# Reshaping a minibinder around a target tryptophan

A tryptophan, with its broad aromatic ring, sat on a strand of the target, a peptidase S24/S26A/S26B/S26C domain-containing protein. An 86-residue minibinder was modelled against it. All structures here were computed, and each gain or loss of binding was a prediction that no measurement confirmed.

Target sequence: MLDSAASRVARGETVRFRPTGNSMVPLIRSRQLVTVAPVDKATLAVGDVVLARVAGTVYLHKVTAIAGERVQIGNNRGRINGWTSRDRIFGRCVEVDEAPFTNPGAR

Starting binder: MEFEFHIESLKDGKFPITVIEKDGVVARLEKENSDELDAFLSALDRALQRQGLKAKYKNTKSGFIVRISSDVVSPEELLKLIEKEQ

Here is the predicted structure of the unmutated complex.
């Protein structure tokens, strides 16, 4: 799922999908529709939510620190996934649609 | 007390790391490529988290510096903790 999204964004596509889990609350709630677009890696900043590969695993998590060409990725609950290169940051989350629980047909 | 990891990015793709406390060099390491550097930094993250410590980062012309302040963990002890996390 995330690997496919990462490949598409790396090719220049903007992708929309519904990630699951609670690691990014309240920034992203489980099954909210997110939009991830290609990113100019020079514009990355701490706090950005990115689609990134860290030690072989693709995450939709946030940038928690930047040092030179190294980028630290972590979830929104205090867990650090690790460091990776700017080249392994495929895209930035540019939109999170509102929670679907009261309007499941609004896709 | 404060100590620093000074990381350089060499043209051959290697990353020498100099560990400095005040005016003295405590250790010298080298990572052969960016994957090894990232694994080291990720192990450093885990070691710091277990100790309740945080790092600060500063870019330099040739790389970056990781600065750590601690009254209880020496740089030699932190290096041992990093090895355990790798």
């Amino acid at each position: 799922m995330l690997d496919s999204a990462a490949s598409r964004v790396a090719r220049g596509e903007t992708v929309r999908f519904r990630p699951t889990g609670n690691s990014m609350v309240p920034l992203i709630r489980s099954r909210q529709l997110v939009t991830v677009a290609p990113v100019d890696k020079a514009t990355l900043a701490v706090g950005d939510v990115v689609l990134a590969r860290v030690a072989g695993t693709v995450y939709l998590h946030k940038v928690t620190a930047i040092a030179g060409e190294r980028v630290q990725i972590g979830n929104n609950r205090g867990r650090i996934n690790g460091w990776t290169s700017r080249d392994r940051i495929f895209g930035r989350c540019v939109e999170v649609d509102e929670a679907p629980f009261t309007n499941p047909g609004a896709r | 007390m404060e100590f620093e990891f000074h990381i350089e990015s060499l043209k051959d793709g290697k990353f020498p790391i100099t560990v400095i406390e005040k005016d003295g060099v405590v250790a010298r390491l080298e990572k052969e490529n960016s994957d090894e550097l990232d694994a080291f930094l990720s192990a450093l993250d885990r070691a710091l988290q277990r100790q309740g410590l945080k790092a600060k980062y500063k870019n330099t012309k040739s790389g970056f510096i990781v600065r750590i302040s601690s009254d209880v963990v020496s740089p030699e002890e932190l290096l041992k903790l990093i090895e355990k996390e790798q």

The site centred on that residue, Trp83, with Arg70, Gln72 and two alanines on nearby strands and Ile80 and Arg88 in loops. The binder met it with its first helix and its fourth and fifth strands. Each step made replacements in the best design so far and was compared with it.

## p.Asp38Ser

With p.Asp38Ser, the modelled interaction got much weaker. On the binder's helix, Asp38 had formed a salt bridge with target Arg70 and rested against Trp83 and Thr84. Serine is shorter and uncharged, which may explain why the variant could not be placed reliably.

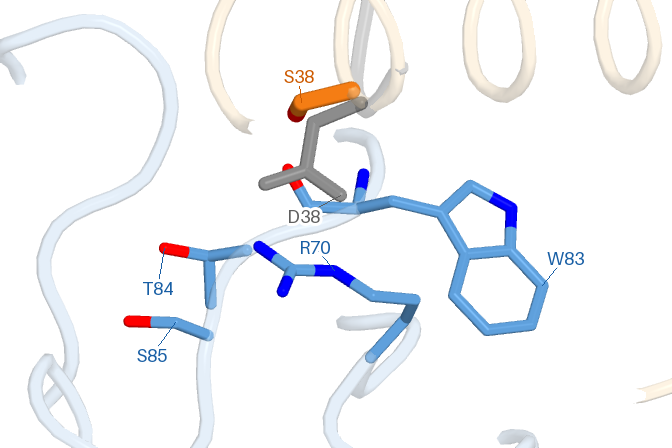
p.Asp38Ser overlaid on the earlier pose, with the old side chain gray, the new one orange and target Arg70, Trp83 and Thr84 blue. Dashes in these pictures mark polar contacts in a single prediction; the text counts only contacts that most of the models share.

## p.Asp45Met

The replacement p.Asp45Met also weakened the modelled interaction sharply, leaving the binding position uncertain. Further along the helix, Asp45 had hydrogen-bonded to target Gln72 and Trp83 and touched Ile80. Long, nonpolar methionine was probably a poor substitute for those polar links.

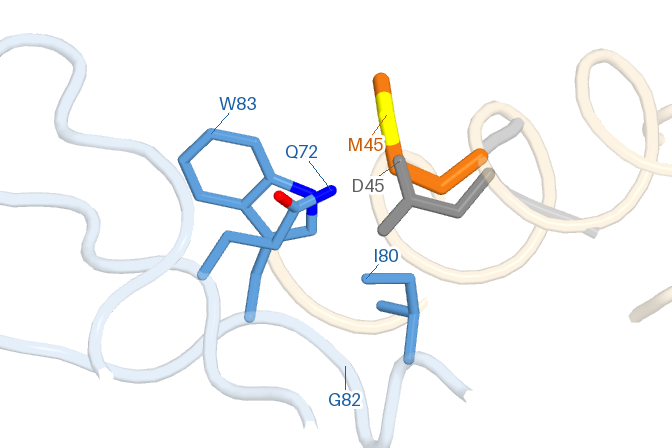
p.Asp45Met overlaid on the earlier pose, near target Gln72, Ile80 and Trp83.

## p.Asp38Met and p.Leu41Asn

Together, p.Asp38Met and p.Leu41Asn made the modelled interaction far weaker, with no dependable arrangement. The pair removed the charge facing target Arg70 and put a polar amide where the helix's Leu41 had leaned on Arg70 and Trp83. Either could have hurt.

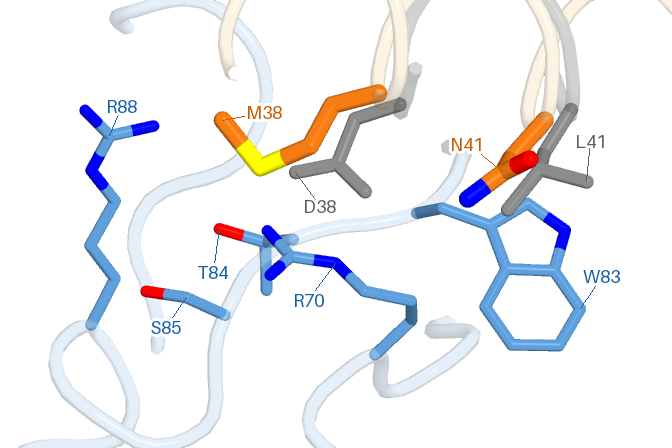
p.Asp38Met and p.Leu41Asn overlaid on the earlier pose, beside target Arg70 and Trp83.

## p.Asn59Ile

After p.Asn59Ile, the modelled interaction was much weaker and the docking uncertain. Asn59, on the binder's fourth strand, had hydrogen-bonded to the backbone of target Gly68. Isoleucine's side chain cannot do that, a plausible cause of the loss.

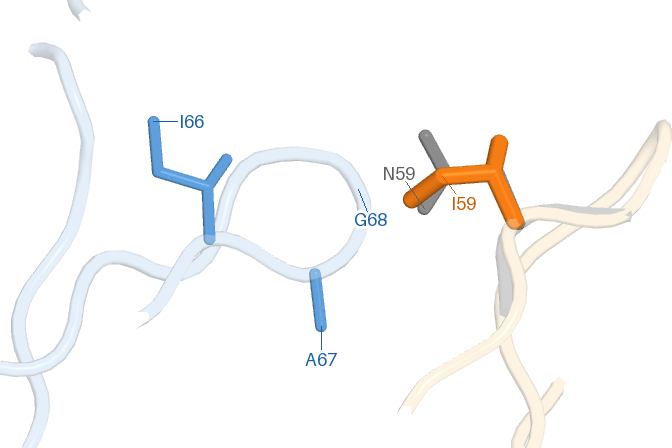
p.Asn59Ile overlaid on the earlier pose, by target Ala67 and Gly68.

## p.Tyr57Met

A far weaker modelled interaction followed p.Tyr57Met. On the same strand, Tyr57 had lain across target Ala65, Ala67 and Trp83. No trustworthy complex emerged, perhaps because a flexible chain covers that patch less well than a flat ring.

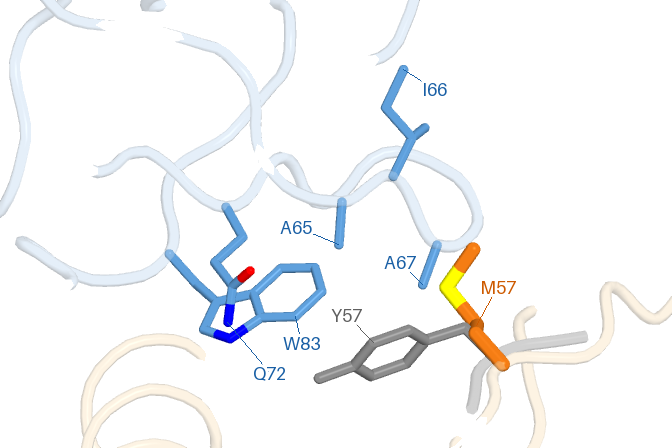
p.Tyr57Met overlaid on the earlier pose, facing target Ala65, Ala67 and Trp83.

## p.Leu41Met

With p.Leu41Met, the modelled interaction got stronger, and this became the best design so far. Leucine had touched target Arg70 and Trp83, whereas methionine kept only Trp83. The contacts alone did not explain the gain, though an unbranched chain may settle more easily against the ring.

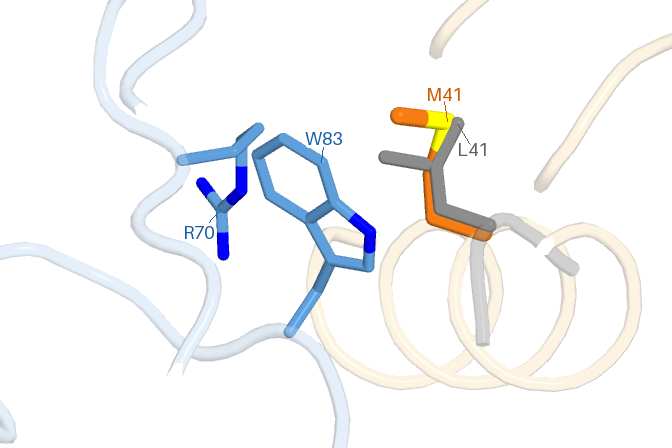
p.Leu41Met beside target Arg70 and Trp83.

## p.Asp38Thr and p.Phe64Met

Combining p.Asp38Thr with p.Phe64Met weakened the modelled interaction greatly and left its geometry unresolved. Target Arg70 lost its partner charge at binder position 38, along with the fifth-strand Phe64 ring that had covered it and Ala67. The two effects could not be separated.

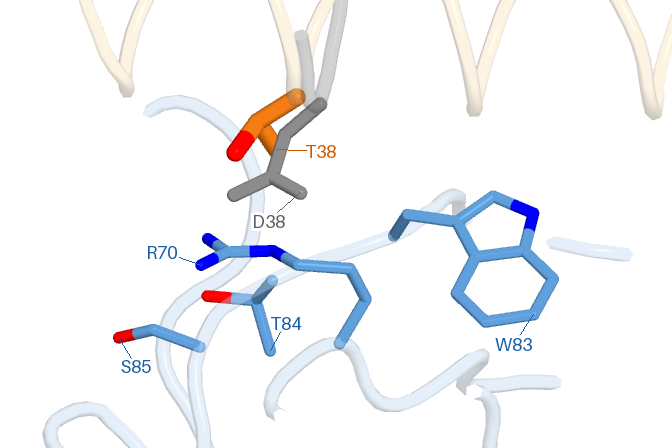
p.Asp38Thr overlaid on the earlier pose, near target Arg70, Trp83 and Thr84.

## p.Phe15Leu and p.Asp38Ser

The modelled interaction was much weaker with p.Phe15Leu and p.Asp38Ser, and no reliable placement was found. Phe15, on the binder's second strand, had only grazed target Arg70. Serine at position 38 had already been costly alone, making it the likelier cause.

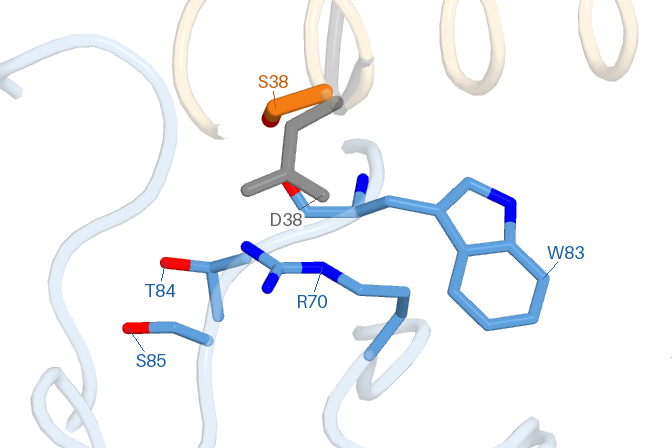
p.Asp38Ser overlaid on the earlier pose, with target Arg70, Trp83 and Ser85.

## p.Met41Tyr

Introducing p.Met41Tyr left the modelled interaction far weaker, without a convincing fit. Methionine had nestled against target Trp83. Tyrosine can stack on tryptophan, but its rigid ring may have been too bulky for a spot that accepted leucine and methionine.

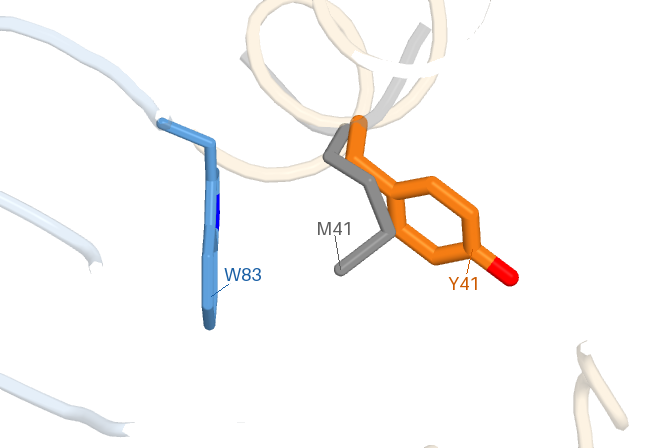
p.Met41Tyr overlaid on the earlier pose, next to target Trp83.

## p.Asp38Glu and p.Asp45Val

The pair p.Asp38Glu and p.Asp45Val gave a much weaker modelled interaction and an uncertain complex. Glutamate kept the charge facing target Arg70 but lengthened the side chain, while valine could not hydrogen-bond to Gln72 or Trp83. Both were possible causes.

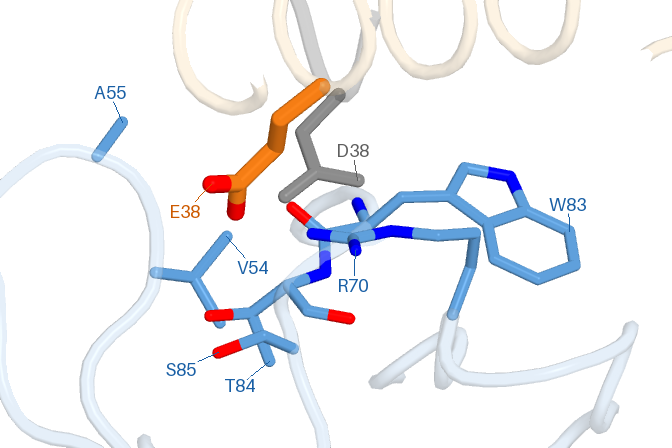
p.Asp38Glu overlaid on the earlier pose, among target Arg70, Trp83 and Thr84.

## p.Phe15Ser

With p.Phe15Ser, the modelled interaction stayed about the same, and the replacement was not kept. Phenylalanine had merely brushed target Arg70, and serine made no lasting contact. This binder position seemed to contribute little to the interface.

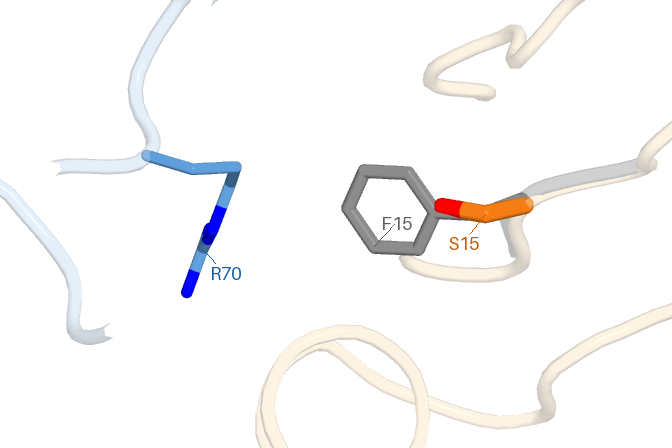
p.Phe15Ser near target Arg70.

## p.Asp38Glu and p.Gln49Leu

Pairing p.Asp38Glu with p.Gln49Leu made the modelled interaction much weaker, again without a secure placement. In the best design so far, the helix's Gln49 hardly reached target Gly78. That cast suspicion on glutamate's extra length, although it was never tested alone.

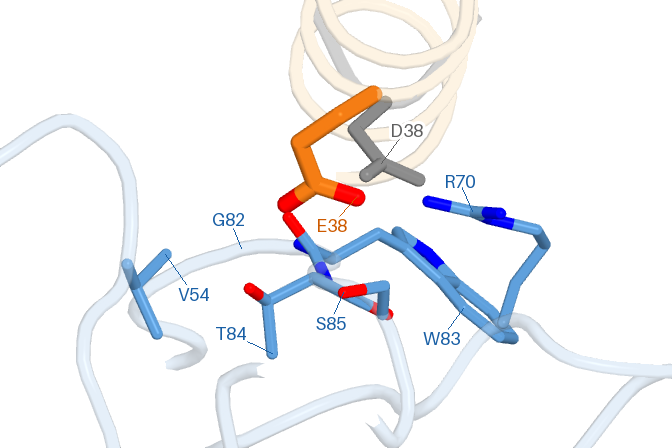
p.Asp38Glu overlaid on the earlier pose, beside target Arg70, Gly82 and Trp83.

## p.Tyr57Phe and p.Phe64Tyr

The modelled interaction weakened severely with p.Tyr57Phe and p.Phe64Tyr. One binder ring lost a hydroxyl near target Ala65, Ala67 and Trp83, and the other gained one near Ala67 and Arg70. The earlier contacts did not explain why such modest changes left the docking unresolved.

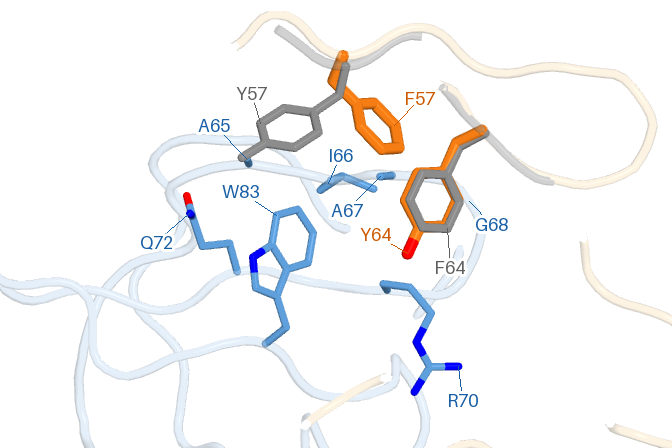
p.Tyr57Phe and p.Phe64Tyr overlaid on the earlier pose, over target Ala67, Arg70 and Trp83.

## p.Asp38Ala

On its own, p.Asp38Ala produced a far weaker modelled interaction and no dependable complex. A methyl group cannot form a salt bridge with target Arg70 and offers Trp83 and Thr84 little surface. As with serine, the missing carboxylate probably mattered.

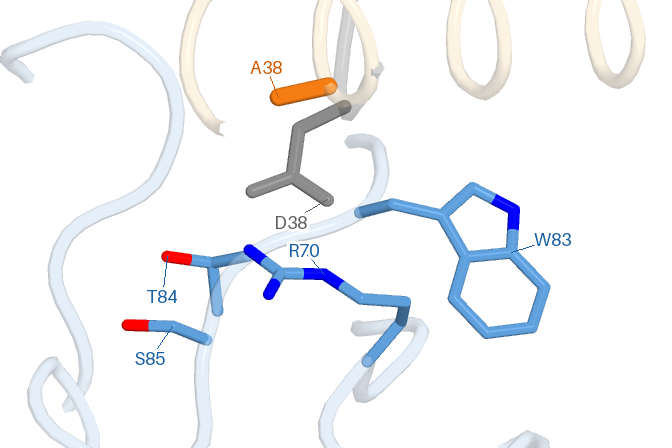
p.Asp38Ala overlaid on the earlier pose, facing target Arg70, Trp83 and Thr84.

## p.Ser42Leu and p.Phe64Trp

With p.Ser42Leu and p.Phe64Trp, the modelled interaction got much weaker and the fit doubtful. Leucine removed the helix hydroxyl at the site of a hydrogen bond to target Trp83's backbone. Tryptophan added bulk against Ala67 and Arg70, so lost bonding or crowding could have been responsible.

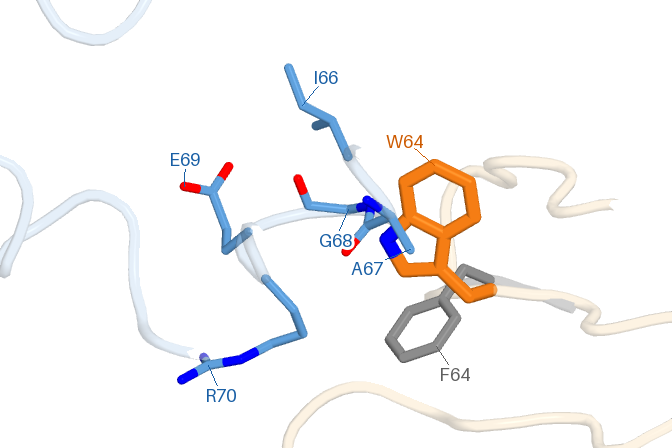
p.Phe64Trp overlaid on the earlier pose, by target Ala67, Gly68 and Arg70.

## p.Ser34Glu and p.Ser42Thr

Together, p.Ser34Glu and p.Ser42Thr strengthened the modelled interaction, and both were carried forward. Near the start of the helix, Ser34 had scarcely reached target Arg70, but glutamate lay against it and formed a salt bridge. Threonine kept the hydrogen bond to Trp83's backbone and added contact with Gly82, plausibly through its extra methyl. Either or both may have helped.

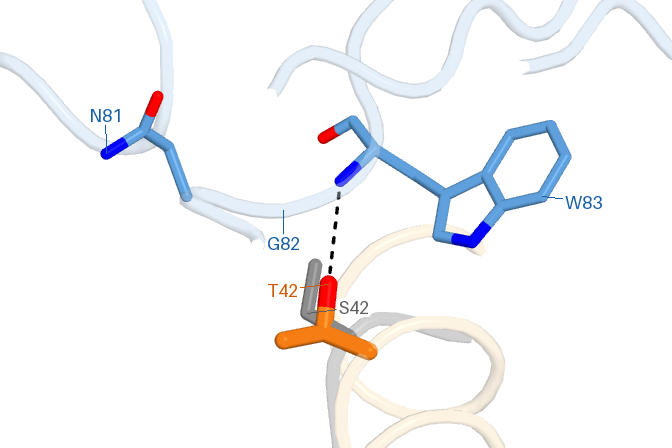
p.Ser42Thr beside target Asn81, Gly82 and Trp83.

## p.Arg46Lys and p.Tyr57His

The modelled interaction got weaker with p.Arg46Lys and p.Tyr57His, though the complex remained defined. On the helix, Arg46's faint contact with target Asn81 disappeared. Histidine still touched Ala67 and Trp83 but lost Ala65, suggesting that the smaller ring covered too little.

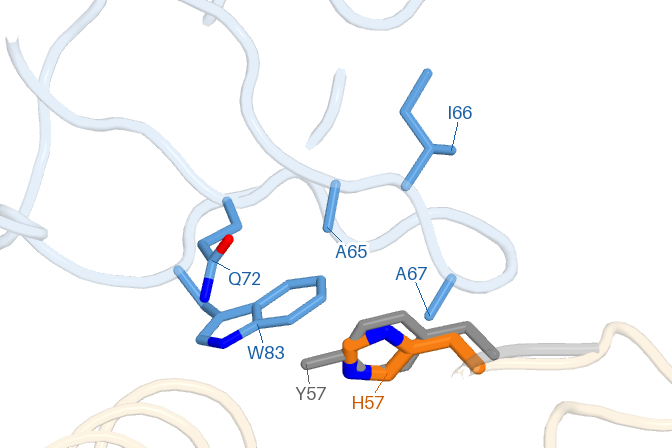
p.Tyr57His against target Ala65, Ala67 and Trp83.

## p.Leu37Ile and p.Asp38Arg

A much weaker modelled interaction came with p.Leu37Ile and p.Asp38Arg, and the binder could not be positioned reliably. Isoleucine reshaped a helix side chain that had rested on target Arg70. Arginine put a positive charge opposite that same residue, probably turning attraction into repulsion.

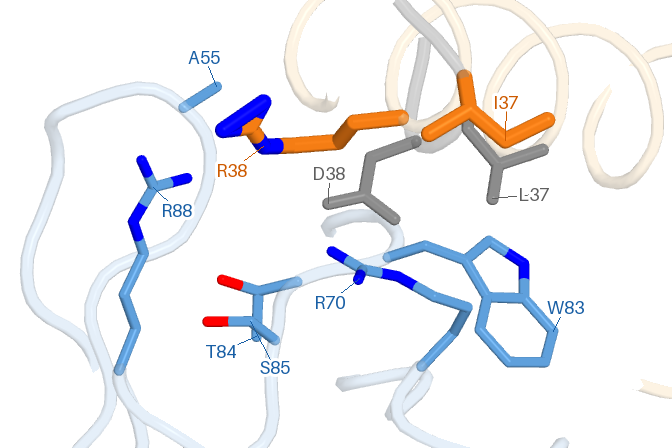
p.Leu37Ile and p.Asp38Arg overlaid on the earlier pose, near target Arg70, Trp83 and Arg88.

## p.Asp45Ser and p.Asn59Asp

With p.Asp45Ser and p.Asn59Asp, the modelled interaction got stronger, and both were kept. Serine preserved the hydrogen bonds to target Gln72 and Trp83 while giving up packing on Trp83, and aspartate retained the bond to Gly68's backbone.

Elsewhere, binder Met41 gained a backbone hydrogen bond to target Trp83, Arg46 bonded to Ile80's backbone, and Gln49 settled against Ile80. A smaller residue at position 45 may have let the helix sit closer, but neither replacement was tested alone.

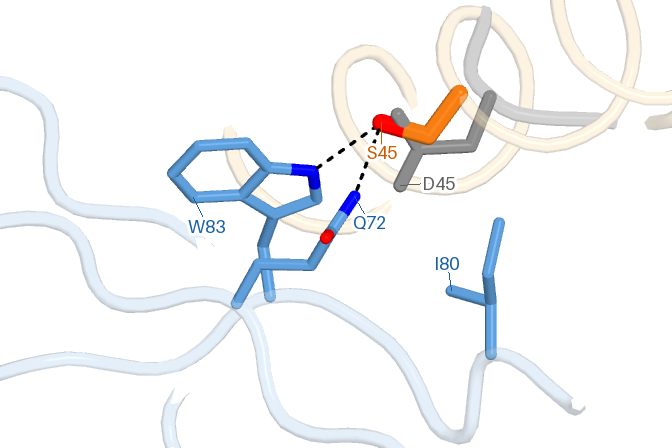
p.Asp45Ser with target Gln72, Ile80 and Trp83.

## The resulting design

The best design overall carried p.Ser34Glu, p.Leu41Met, p.Ser42Thr, p.Asp45Ser and p.Asn59Asp. Its modelled interaction was far stronger than the starting binder's, and its interface was predicted with confidence.

Final binder: MEFEFHIESLKDGKFPITVIEKDGVVARLEKENEDELDAFMTALSRALQRQGLKAKYKDTKSGFIVRISSDVVSPEELLKLIEKEQ

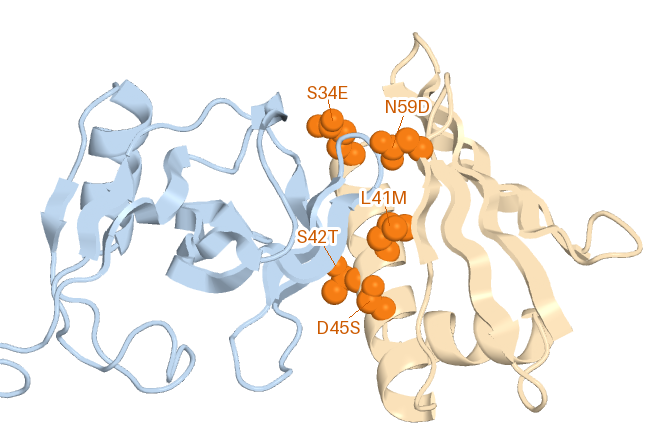
The final complex, with the target pale blue, the binder pale orange and the changed side chains as orange spheres.

## What this target wanted

Around target Arg70, the predictions favored acidic partners, the binder's Asp38 and Glu34, with Leu37 and Phe64 packed alongside. Every variant that replaced Asp38 had a much weaker modelled interaction, even those with glutamate. Binder Asp35 supplied a further, untested salt bridge to target Arg88.

Around target Trp83, they favored flexible, nonpolar methionine at binder position 41 and a tyrosine ring at 57 that also reached Ala65 and Ala67. Small hydrogen-bonding side chains suited the rest: Thr42 for Trp83's backbone, Ser45 for Gln72 and Trp83, and Asp59 for Gly68's backbone. Binder Arg46 and Gln49 held the target loop around Ile80.

The predictions argued against disturbing the binder's Asp38 or Tyr57, putting tyrosine at 41, or making positions 42, 45 and 59 nonpolar. They also favored keeping Phe64, although the evidence there and at 42 came only from paired replacements.